# Reading a nanobody interface, one replacement at a time

Picture a phenylalanine on a helix, its ring offered to the solvent, with glutamates along the same helix and more in a loop close by. Greasy in the middle, negative around it: that is the site we look at today. It belongs to a DUF4432 family protein from Alphaproteobacteria, and the chain shown may be one domain of it.

Target sequence: MIGEKSALLDVSLRVDNLKKTPMDLMYLAHANFRPADNGELVYTAPYTAEAVRVRRSIPGHITPKPGYPEFLAELAANPVIHHRLEPELGFDPEVAFTIDMKPDKAGFAHALQKRPDGTADYIRYRPEQAAKCIRWICRTPDQDAIGMAFPATAEVEGYAAEKRKGNIVVLDGGKSWRVDMRLGLLTAAETEAAIRDIEAARKT

Our binder is a nanobody, a single antibody domain with three binding loops, CDR1 to CDR3. Residues are numbered straight along each chain.

Starting binder sequence: EVQLQASGGGLVQAGGSLRLSCAASRSIPRVLIMGWYRQAPGKQRELVASIRSRGDTNYPDSVKGRFAISRDNAENTVYLQMNSLKPEDTAVYYCNTLLKSLESFWGQGTQVTVSS

Predicted starting complex, target first:
């Protein structure tokens, strides 16, 4: 009998400024997975409206479903609503969140989607390396994808707006910036252990 | 075609209570959330109470502890019990039903006026 094995990938990026003058840096990792019907999101953050903030703006070129503003209002009031991906629930158009992720004692933030079979999609990263986290959910006829946690240096309002907010990383000449991530699939046993660790980190 | 009838508004003194009702013309399948919204003059419409099809409720801090949403599935009706009313609660109140498809239905507004 061959037991189930996890498939975890370590991804590292390093940016070196080889010039003598400063450079502006923005980074966002599009770590997308397939949403699971009845999937449950577990992650290292307070599950509050203040820490899990839905984007209320609607891109001007998109005509949303008639009830989309009401859906956003509900998510803004209580983000826990989206933590179980109920069947047939549409995220149309896409829904984005900014999340105040909480590092554990080792400095990692974690996010997972637990499937009904007990396995999970998983990502971890260091908030000290990438201070922002974007969640993105798109469940439309054309696209079915979830970014449980996109490690990022900025929010999603574009360079000029993010610069005004102070969210641009300035990398001085001769300096380096890096981000280290681990992502992939957890076995059922690994998922149970990860959930316990995430819940412990949320309590502190 | 589903129609929502909101009723129960009126004039009340501060500290008083009102109960709003929102009756649907027929049973509504595949409901995600039912909610009450309010809009004061010159302000944007805001959510003040919601109840998921699974029964859990949510309220913003401005009304938490004073307002209670409930439903009667046999009568296709959602209620908003408003206690300890303040002049700041003066608004037109609207009920809404949001389907899992992200279609929504709005009732006509009912005026609530809280005198000081």
């Amino acid at each position: 009998m061959i037991g189930e094995k996890s498939a975890l990938l370590d991804v590292s990026l390093r940016v070196d400024n080889l010039k003598k003058t400063p450079m502006d840096l923005m980074y966002l990792a599009h770590a997308n997975f397939r949403p699971a019907d009845n999937g449950e999101l577990v992650y290292t953050a307070p599950y509050t409206a203040e820490a899990v903030r839905v984007r209320r703006s609607i891109p001007g070129h998109i005509t949303p479903k008639p009830g989309y503003p009401e859906f956003l209002a509900e998510l803004a009031a209580n983000p826990v609503i989206h933590h179980r991906l109920e069947p047939e629930l549409g995220f149309d158009p896409e829904v984005a969140f900014t999340i105040d992720m909480k590092p554990d004692k080792a400095g990692f933030a974690h996010a997972l989607q637990k499937r009904p079979d007990g396995t999970a999609d998983y990502i971890r990263y260091r908030p000290e390396q990438a201070a922002k986290c974007i969640r993105w959910i798109c469940r439309t006829p054309d696209q079915d994808a979830i970014g449980m946690a996109f490690p990022a240096t900025a929010e999603v309002e574009g360079y000029a707006a993010e610069k005004r907010k102070g969210n641009i990383v300035v990398l001085d000449g001769g300096k380096s910036w890096r981000v280290d991530m681990r992502l992939g699939l957890l076995t059922a046993a690994e998922t149970e252990a990860a959930i316990r660790d995430i819940e412990a980190a949320r309590k502190t | 075609e589903v129609q929502l009838q909101a009723s129960g508004g009126g004039l009340v003194q501060a500290g008083g209570s009102l109960r709003l009702s929102c009756a649907a013309s027929r049973s509504i399948p595949r409901v995600l959330i039912m909610g009450w919204y309010r809009q004061a003059p010159g302000k944007q419409r805001e959510l003040v109470a919601s109840i998921r099809s699974r029964g859990d409720t949510n309220y913003p801090d401005s009304v938490k502890g004073r307002f209670a949403i409930s439903r009667d599935n046999a009568e296709n009706t959602v209620y908003l019990q408003m206690n300890s009313l303040k002049p700041e609660d003066t608004a037109v109140y609207y009920c809404n039903t949001l389907l899992k498809s992200l279609e929504s239905f709005w009732g006509q507004g009912t005026q609530v006026t809280v005198s000081s």

Nothing here was measured in a laboratory: every structure and every effect is a computed prediction.

The phenylalanine is target F71. In the starting model, binder L32 and L98 rest on it, and so does L102. Around them, binder R30 forms a salt bridge with target E88, while R52, R54 and K100 pair with target E86. S50 and S104 hydrogen-bond to target E74 and E70. Each design below changes the best design so far.

## 1. L99A

Taken on its own, L99A appears to disfavor binding, by prediction, so the starting design stays the best. L99 sits in CDR3 and has no steady contact with the target; neither does A99. The contacts therefore don't explain the loss.

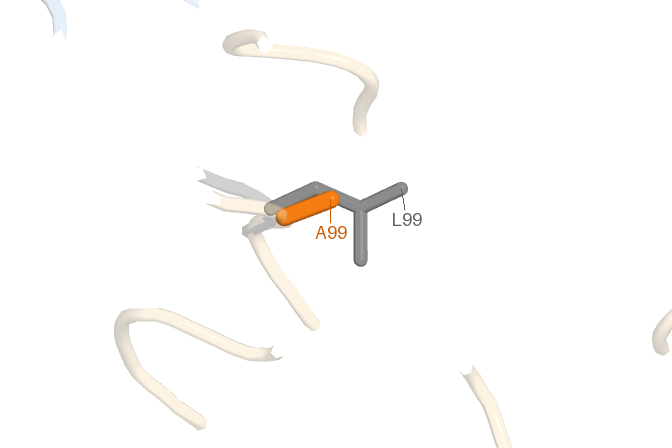
Close-up of L99A, with the old side chain in gray and the new one in orange; target residues, where drawn in these views, are blue, and none is close enough here. These views use one predicted model apiece and draw its polar contacts as dashes; the description keeps to bonds found in a majority of the models.

## 2. N96D + L98I

Against the target, the N96D + L98I variant is predicted to perform far worse than the best design so far, which we keep. Both positions are in CDR3. N96 only grazes target E70, while L98 lies against G67, E70 and F71. The new model gives no trustworthy placement for either replacement. An acid near E70 may be repelled, but the pair can't tell us which replacement does the harm.

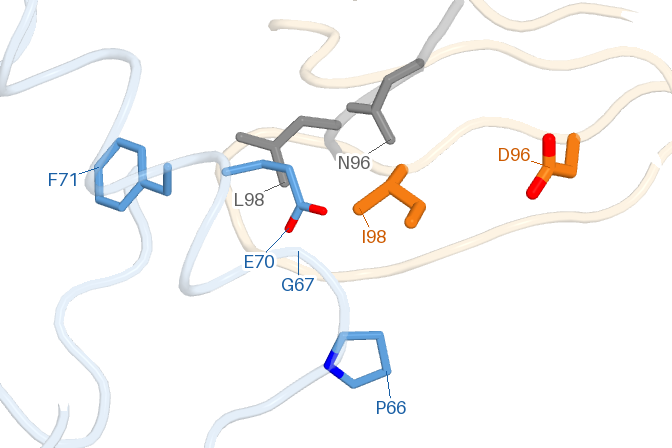
Close-up of N96D and L98I with target residues P66, G67, E70 and F71.

## 3. N58R + L98K

Predicted binding, given N58R + L98K, drops by a large margin, and the starting design remains our reference. N58, in CDR2, touches target A77 and N78; L98 covers G67, E70 and F71. Neither new side chain can be placed with confidence. Lysine's charge probably suits F71 less well than leucine's greasy surface, though N58R may share the blame.

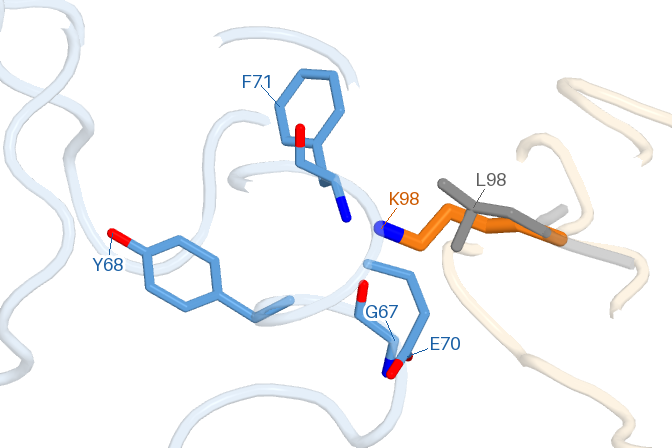
Close-up of L98K, the variant laid onto the earlier design's pose, with target residues G67, Y68, E70 and F71.

## 4. N96S

Taken on its own, N96S appears to disfavor binding strongly, again by prediction, and it is set aside. N96 in CDR3 makes only a glancing contact with target E70, and S96 has no reliable modelled position. Serine is small, polar and uncharged, so charge repulsion can't be the whole story at this position. So slight a contact doesn't explain so large a loss.

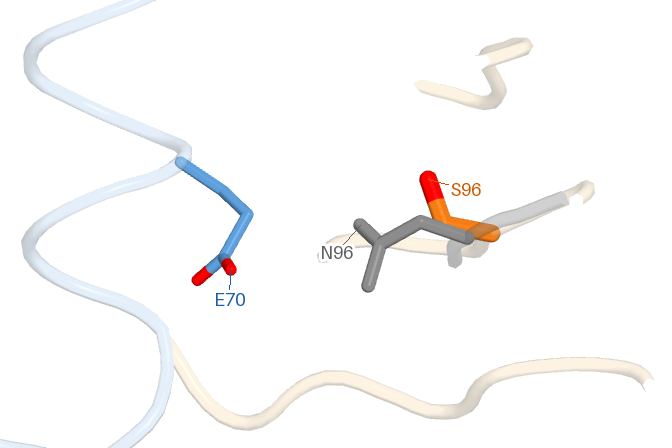
Close-up of N96S with target residue E70.

## 5. N58M + S104Y

Against the target, the N58M + S104Y variant is predicted to perform far worse than the best design so far, still the starting one. N58 rests on target A77 and N78, and S104, in CDR3, hydrogen-bonds to E70. With both replaced, the model no longer settles either side chain. Tyrosine's bulk may not fit where serine did, but M58 changes at the same time, so the cause stays open.

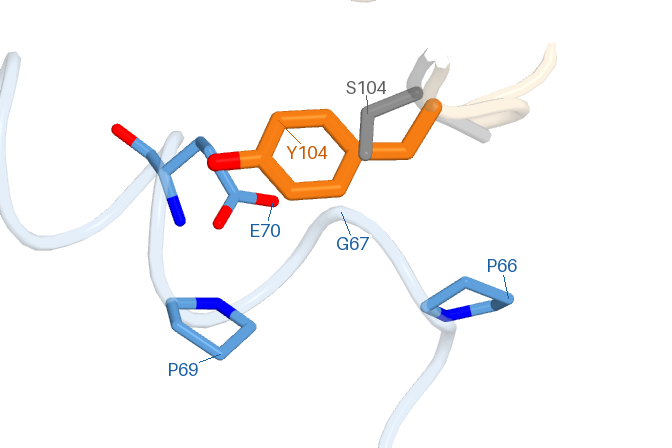
Close-up of S104Y, the variant laid onto the earlier design's pose, with target residues P66, G67, P69 and E70.

## 6. I33V

Predicted binding, given I33V, stays about level, so the best design so far doesn't change. I33 in CDR1 leans on target E74, and V33 does the same. Both are greasy and similar in size, which probably explains the small effect. Elsewhere the model loses the R52 salt bridge with E86 and the L102 contact with K65, without a clear predicted penalty.

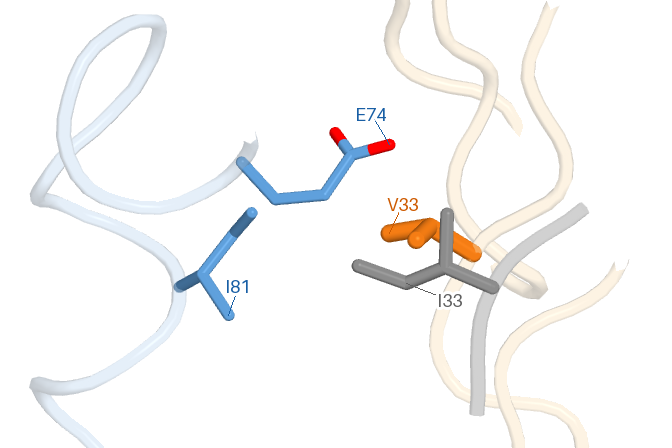
Close-up of I33V with target residues E74 and I81.

## 7. R54L

Taken on its own, R54L appears to be roughly binding-neutral in the predictions, and the starting design stays in place. R54, in CDR2, has a divided role: it pairs with target E86 but sits near R84, another positive charge. L54 gives up both and lies against R84 instead. Losing an attraction and a repulsion together may roughly cancel, though the whole pose also shifts, so the comparison is loose.

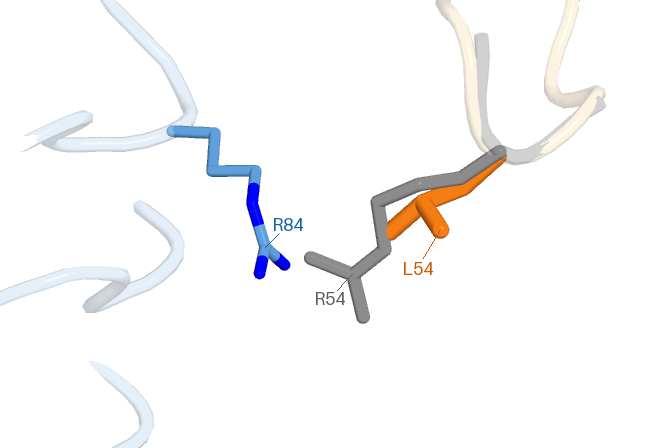
Close-up of R54L, the old binder laid onto the new pose, with target residue R84.

## 8. R30Y

Against the target, the R30Y variant is predicted to perform worse than the best design so far, and we leave it behind. R30 in CDR1 forms a salt bridge with target E88. Tyrosine carries no positive charge to replace that pairing, which is a likely reason for the loss. The model doesn't place Y30 reliably.

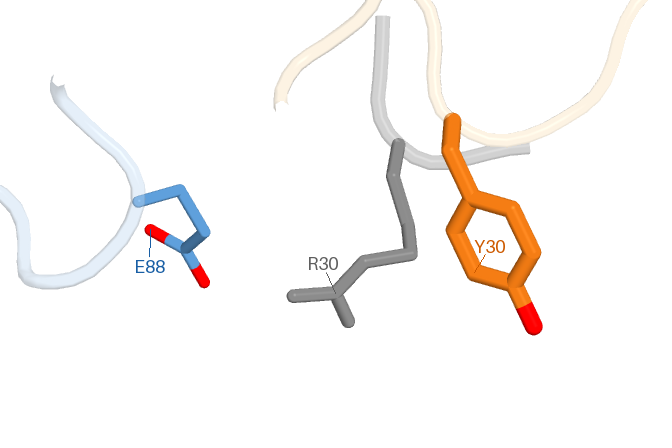
Close-up of R30Y with target residue E88.

## 9. N58F

Predicted binding, given N58F, rises by a large margin, and this becomes the best design so far. The CDR2 residue touches the same two target residues as before, A77 and N78. What changes is the side chain: a broad aromatic ring probably covers A77 better than a small polar asparagine. The gain comes even though the modelled salt bridge between R52 and E86 disappears.

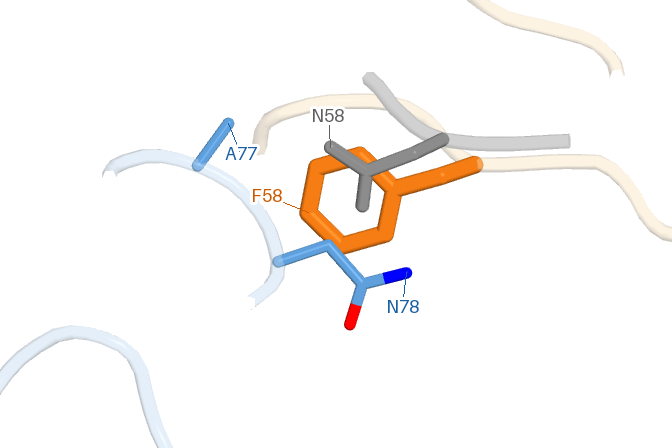
Close-up of N58F with target residues A77 and N78.

## 10. S101N

Taken on its own, S101N appears to disfavor binding, as predicted, so the F58 design remains the best. S101 in CDR3 lightly touches target K65. N101 keeps that touch and adds another faint one, to E88. More contact, then, but a poorer prediction; the contacts don't tell us why.

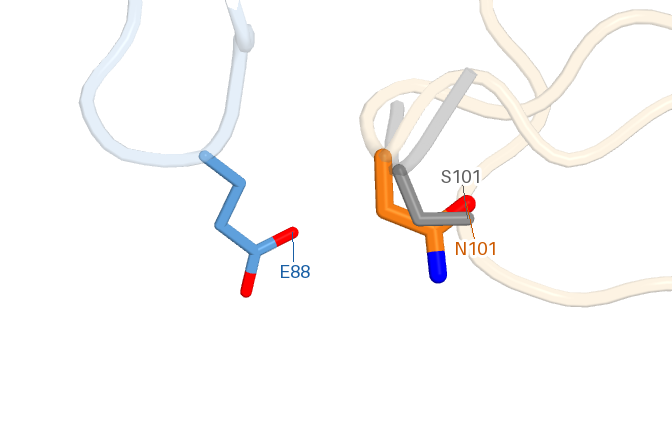
Close-up of S101N with target residue E88.

## 11. L102W

Against the target, the L102W variant is predicted to perform far worse than the best design so far, and it is dropped. L102 is a CDR3 centerpiece: its side chain lies on target K65 and F71, while its backbone hydrogen-bonds with that of G67. W102 has no dependable placement. Tryptophan is greasy too, so its size is the likelier problem.

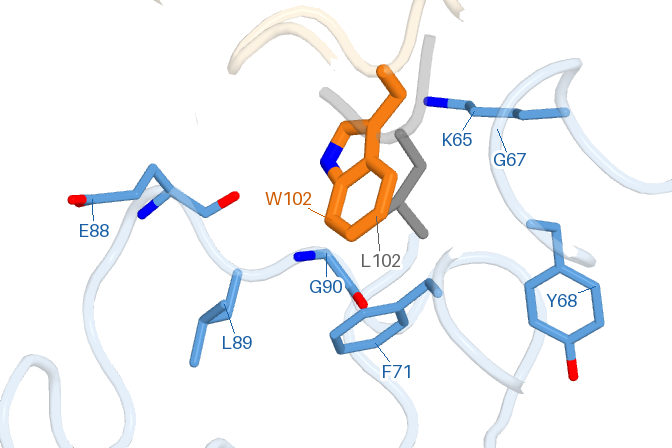
Close-up of L102W with target residues K65, G67, Y68, F71, E88, L89 and G90.

## 12. R52Y + E103D

Predicted binding, given R52Y + E103D, rises, and both replacements are kept. In CDR2, R52 covers target I81; Y52 still does, and adds a hydrogen bond to N78. In CDR3, E103 skims G67, and D103 skims P66 as well. I33 loses a contact with I81. Tyrosine can combine greasy contact with a hydrogen bond, a plausible source of the gain, but the two replacements are never separated.

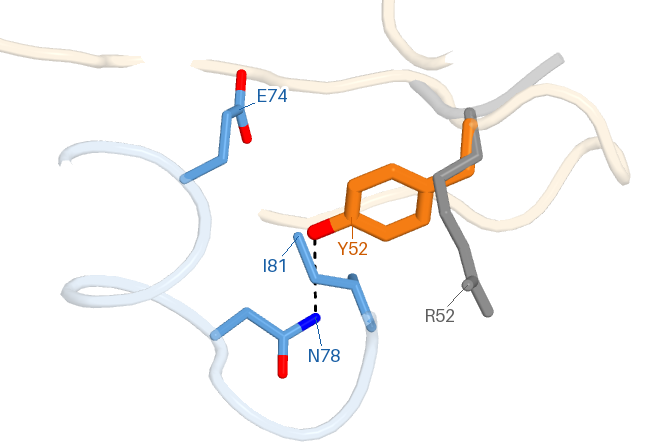
Close-up of R52Y with target residues E74, N78 and I81.

## 13. L32F

Taken on its own, L32F appears to favor binding, by prediction, and it joins the best design so far. L32 in CDR1 rests on target F71 and L89. F32 keeps both and reaches E86. Nearby, K100 now touches L89, and L102 touches G90 and D92, while L98 lets go of E70. A larger aromatic surface on this greasy patch probably helps.

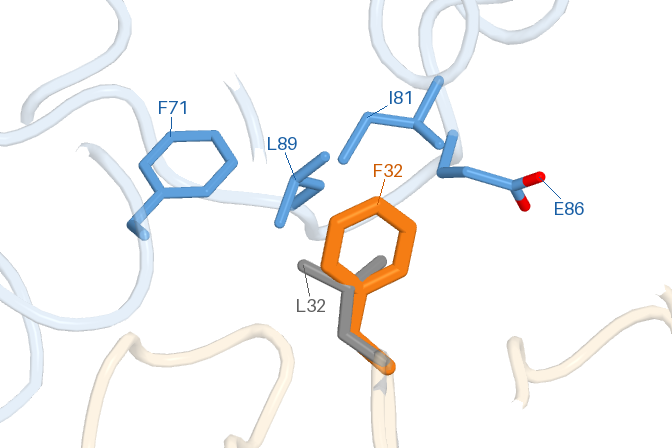
Close-up of L32F with target residues F71, I81, E86 and L89.

## 14. S104D

Against the target, the S104D variant is predicted to perform far worse than the best design so far, so serine stays. S104 hydrogen-bonds to target E70; D104 has no steady contact. Aspartate and glutamate are both negative, so repulsion is the likely reason. Contacts from F32 to E86, K100 to E88 and L102 to D92 go too.

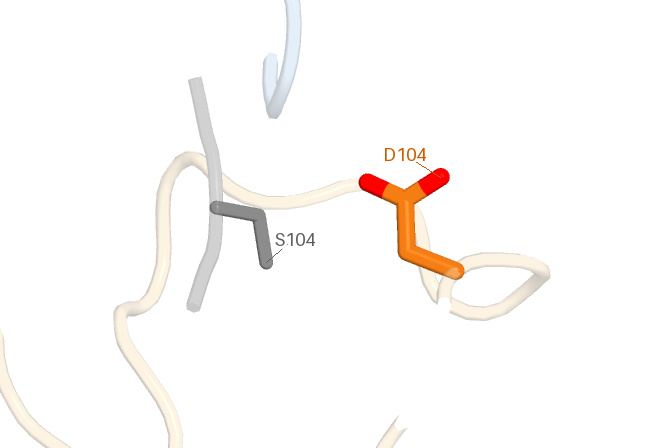
Close-up of S104D, the old binder laid onto the new pose, with no target residue close enough to be drawn.

## 15. Y52S + F58W

Predicted binding, given Y52S + F58W, stays about level, so neither replacement is adopted. S52 loses both the hydrogen bond to target N78 and the contact with I81. W58 stays on A77 and N78 and adds a hydrogen bond to the backbone of A77, while F32 and I33 now touch I81. Losses and gains may offset each other, but the pair can't show how much each contributes.

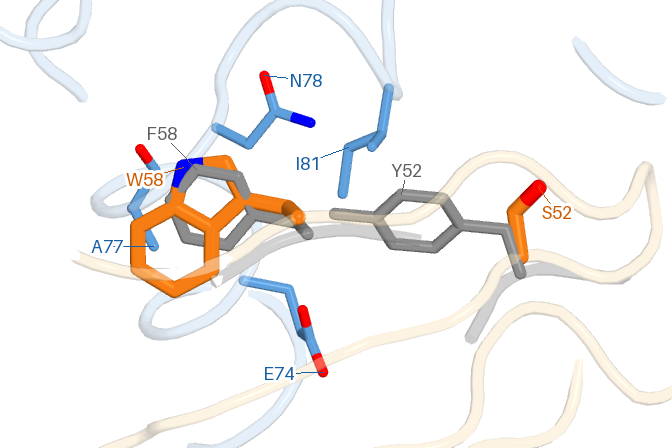
Close-up of Y52S and F58W with target residues E74, A77, N78 and I81.

## The design we end with

The best design overall is the one carrying L32F, R52Y, N58F and E103D, and it is predicted to bind far better than the start.

Final binder sequence: EVQLQASGGGLVQAGGSLRLSCAASRSIPRVFIMGWYRQAPGKQRELVASIYSRGDTFYPDSVKGRFAISRDNAENTVYLQMNSLKPEDTAVYYCNTLLKSLDSFWGQGTQVTVSS

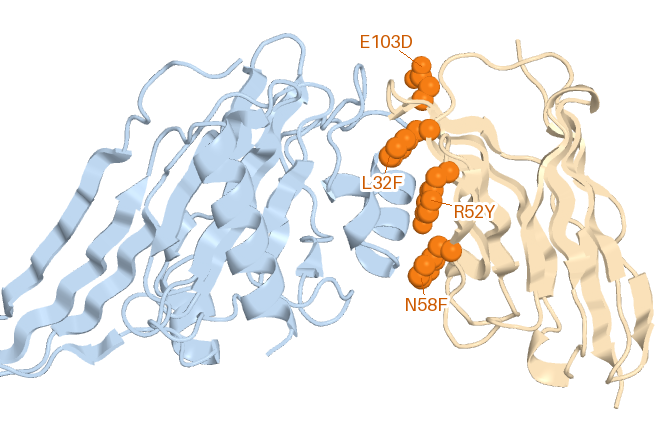
The whole final complex, with the target pale blue, the binder pale orange, and the side chains that differ from the start as orange spheres.

## What this target wants from a binder

The predictions favor greasy side chains over F71 and L89: phenylalanine at 32, and leucine at 98 and 102. Tryptophan at 102 is disfavored, and the replacements at 98 fail only in pairs, so that lesson is softer.

Along the helix, they favor an aromatic residue at 58, against A77 and N78. Tyrosine at 52 looks useful beside I81 and N78, but it is only ever tested with a partner.

Around the glutamates, they favor a positive charge at 30 for E88. K100 pairs with E86 in the final model, though no design tests it. R54 seems replaceable, at least by leucine. Keep serine at 104, beside E70, and avoid an acid there.

Finally, leave N96, L99 and S101 alone: their replacements are predicted to hurt, for reasons the contacts don't reveal.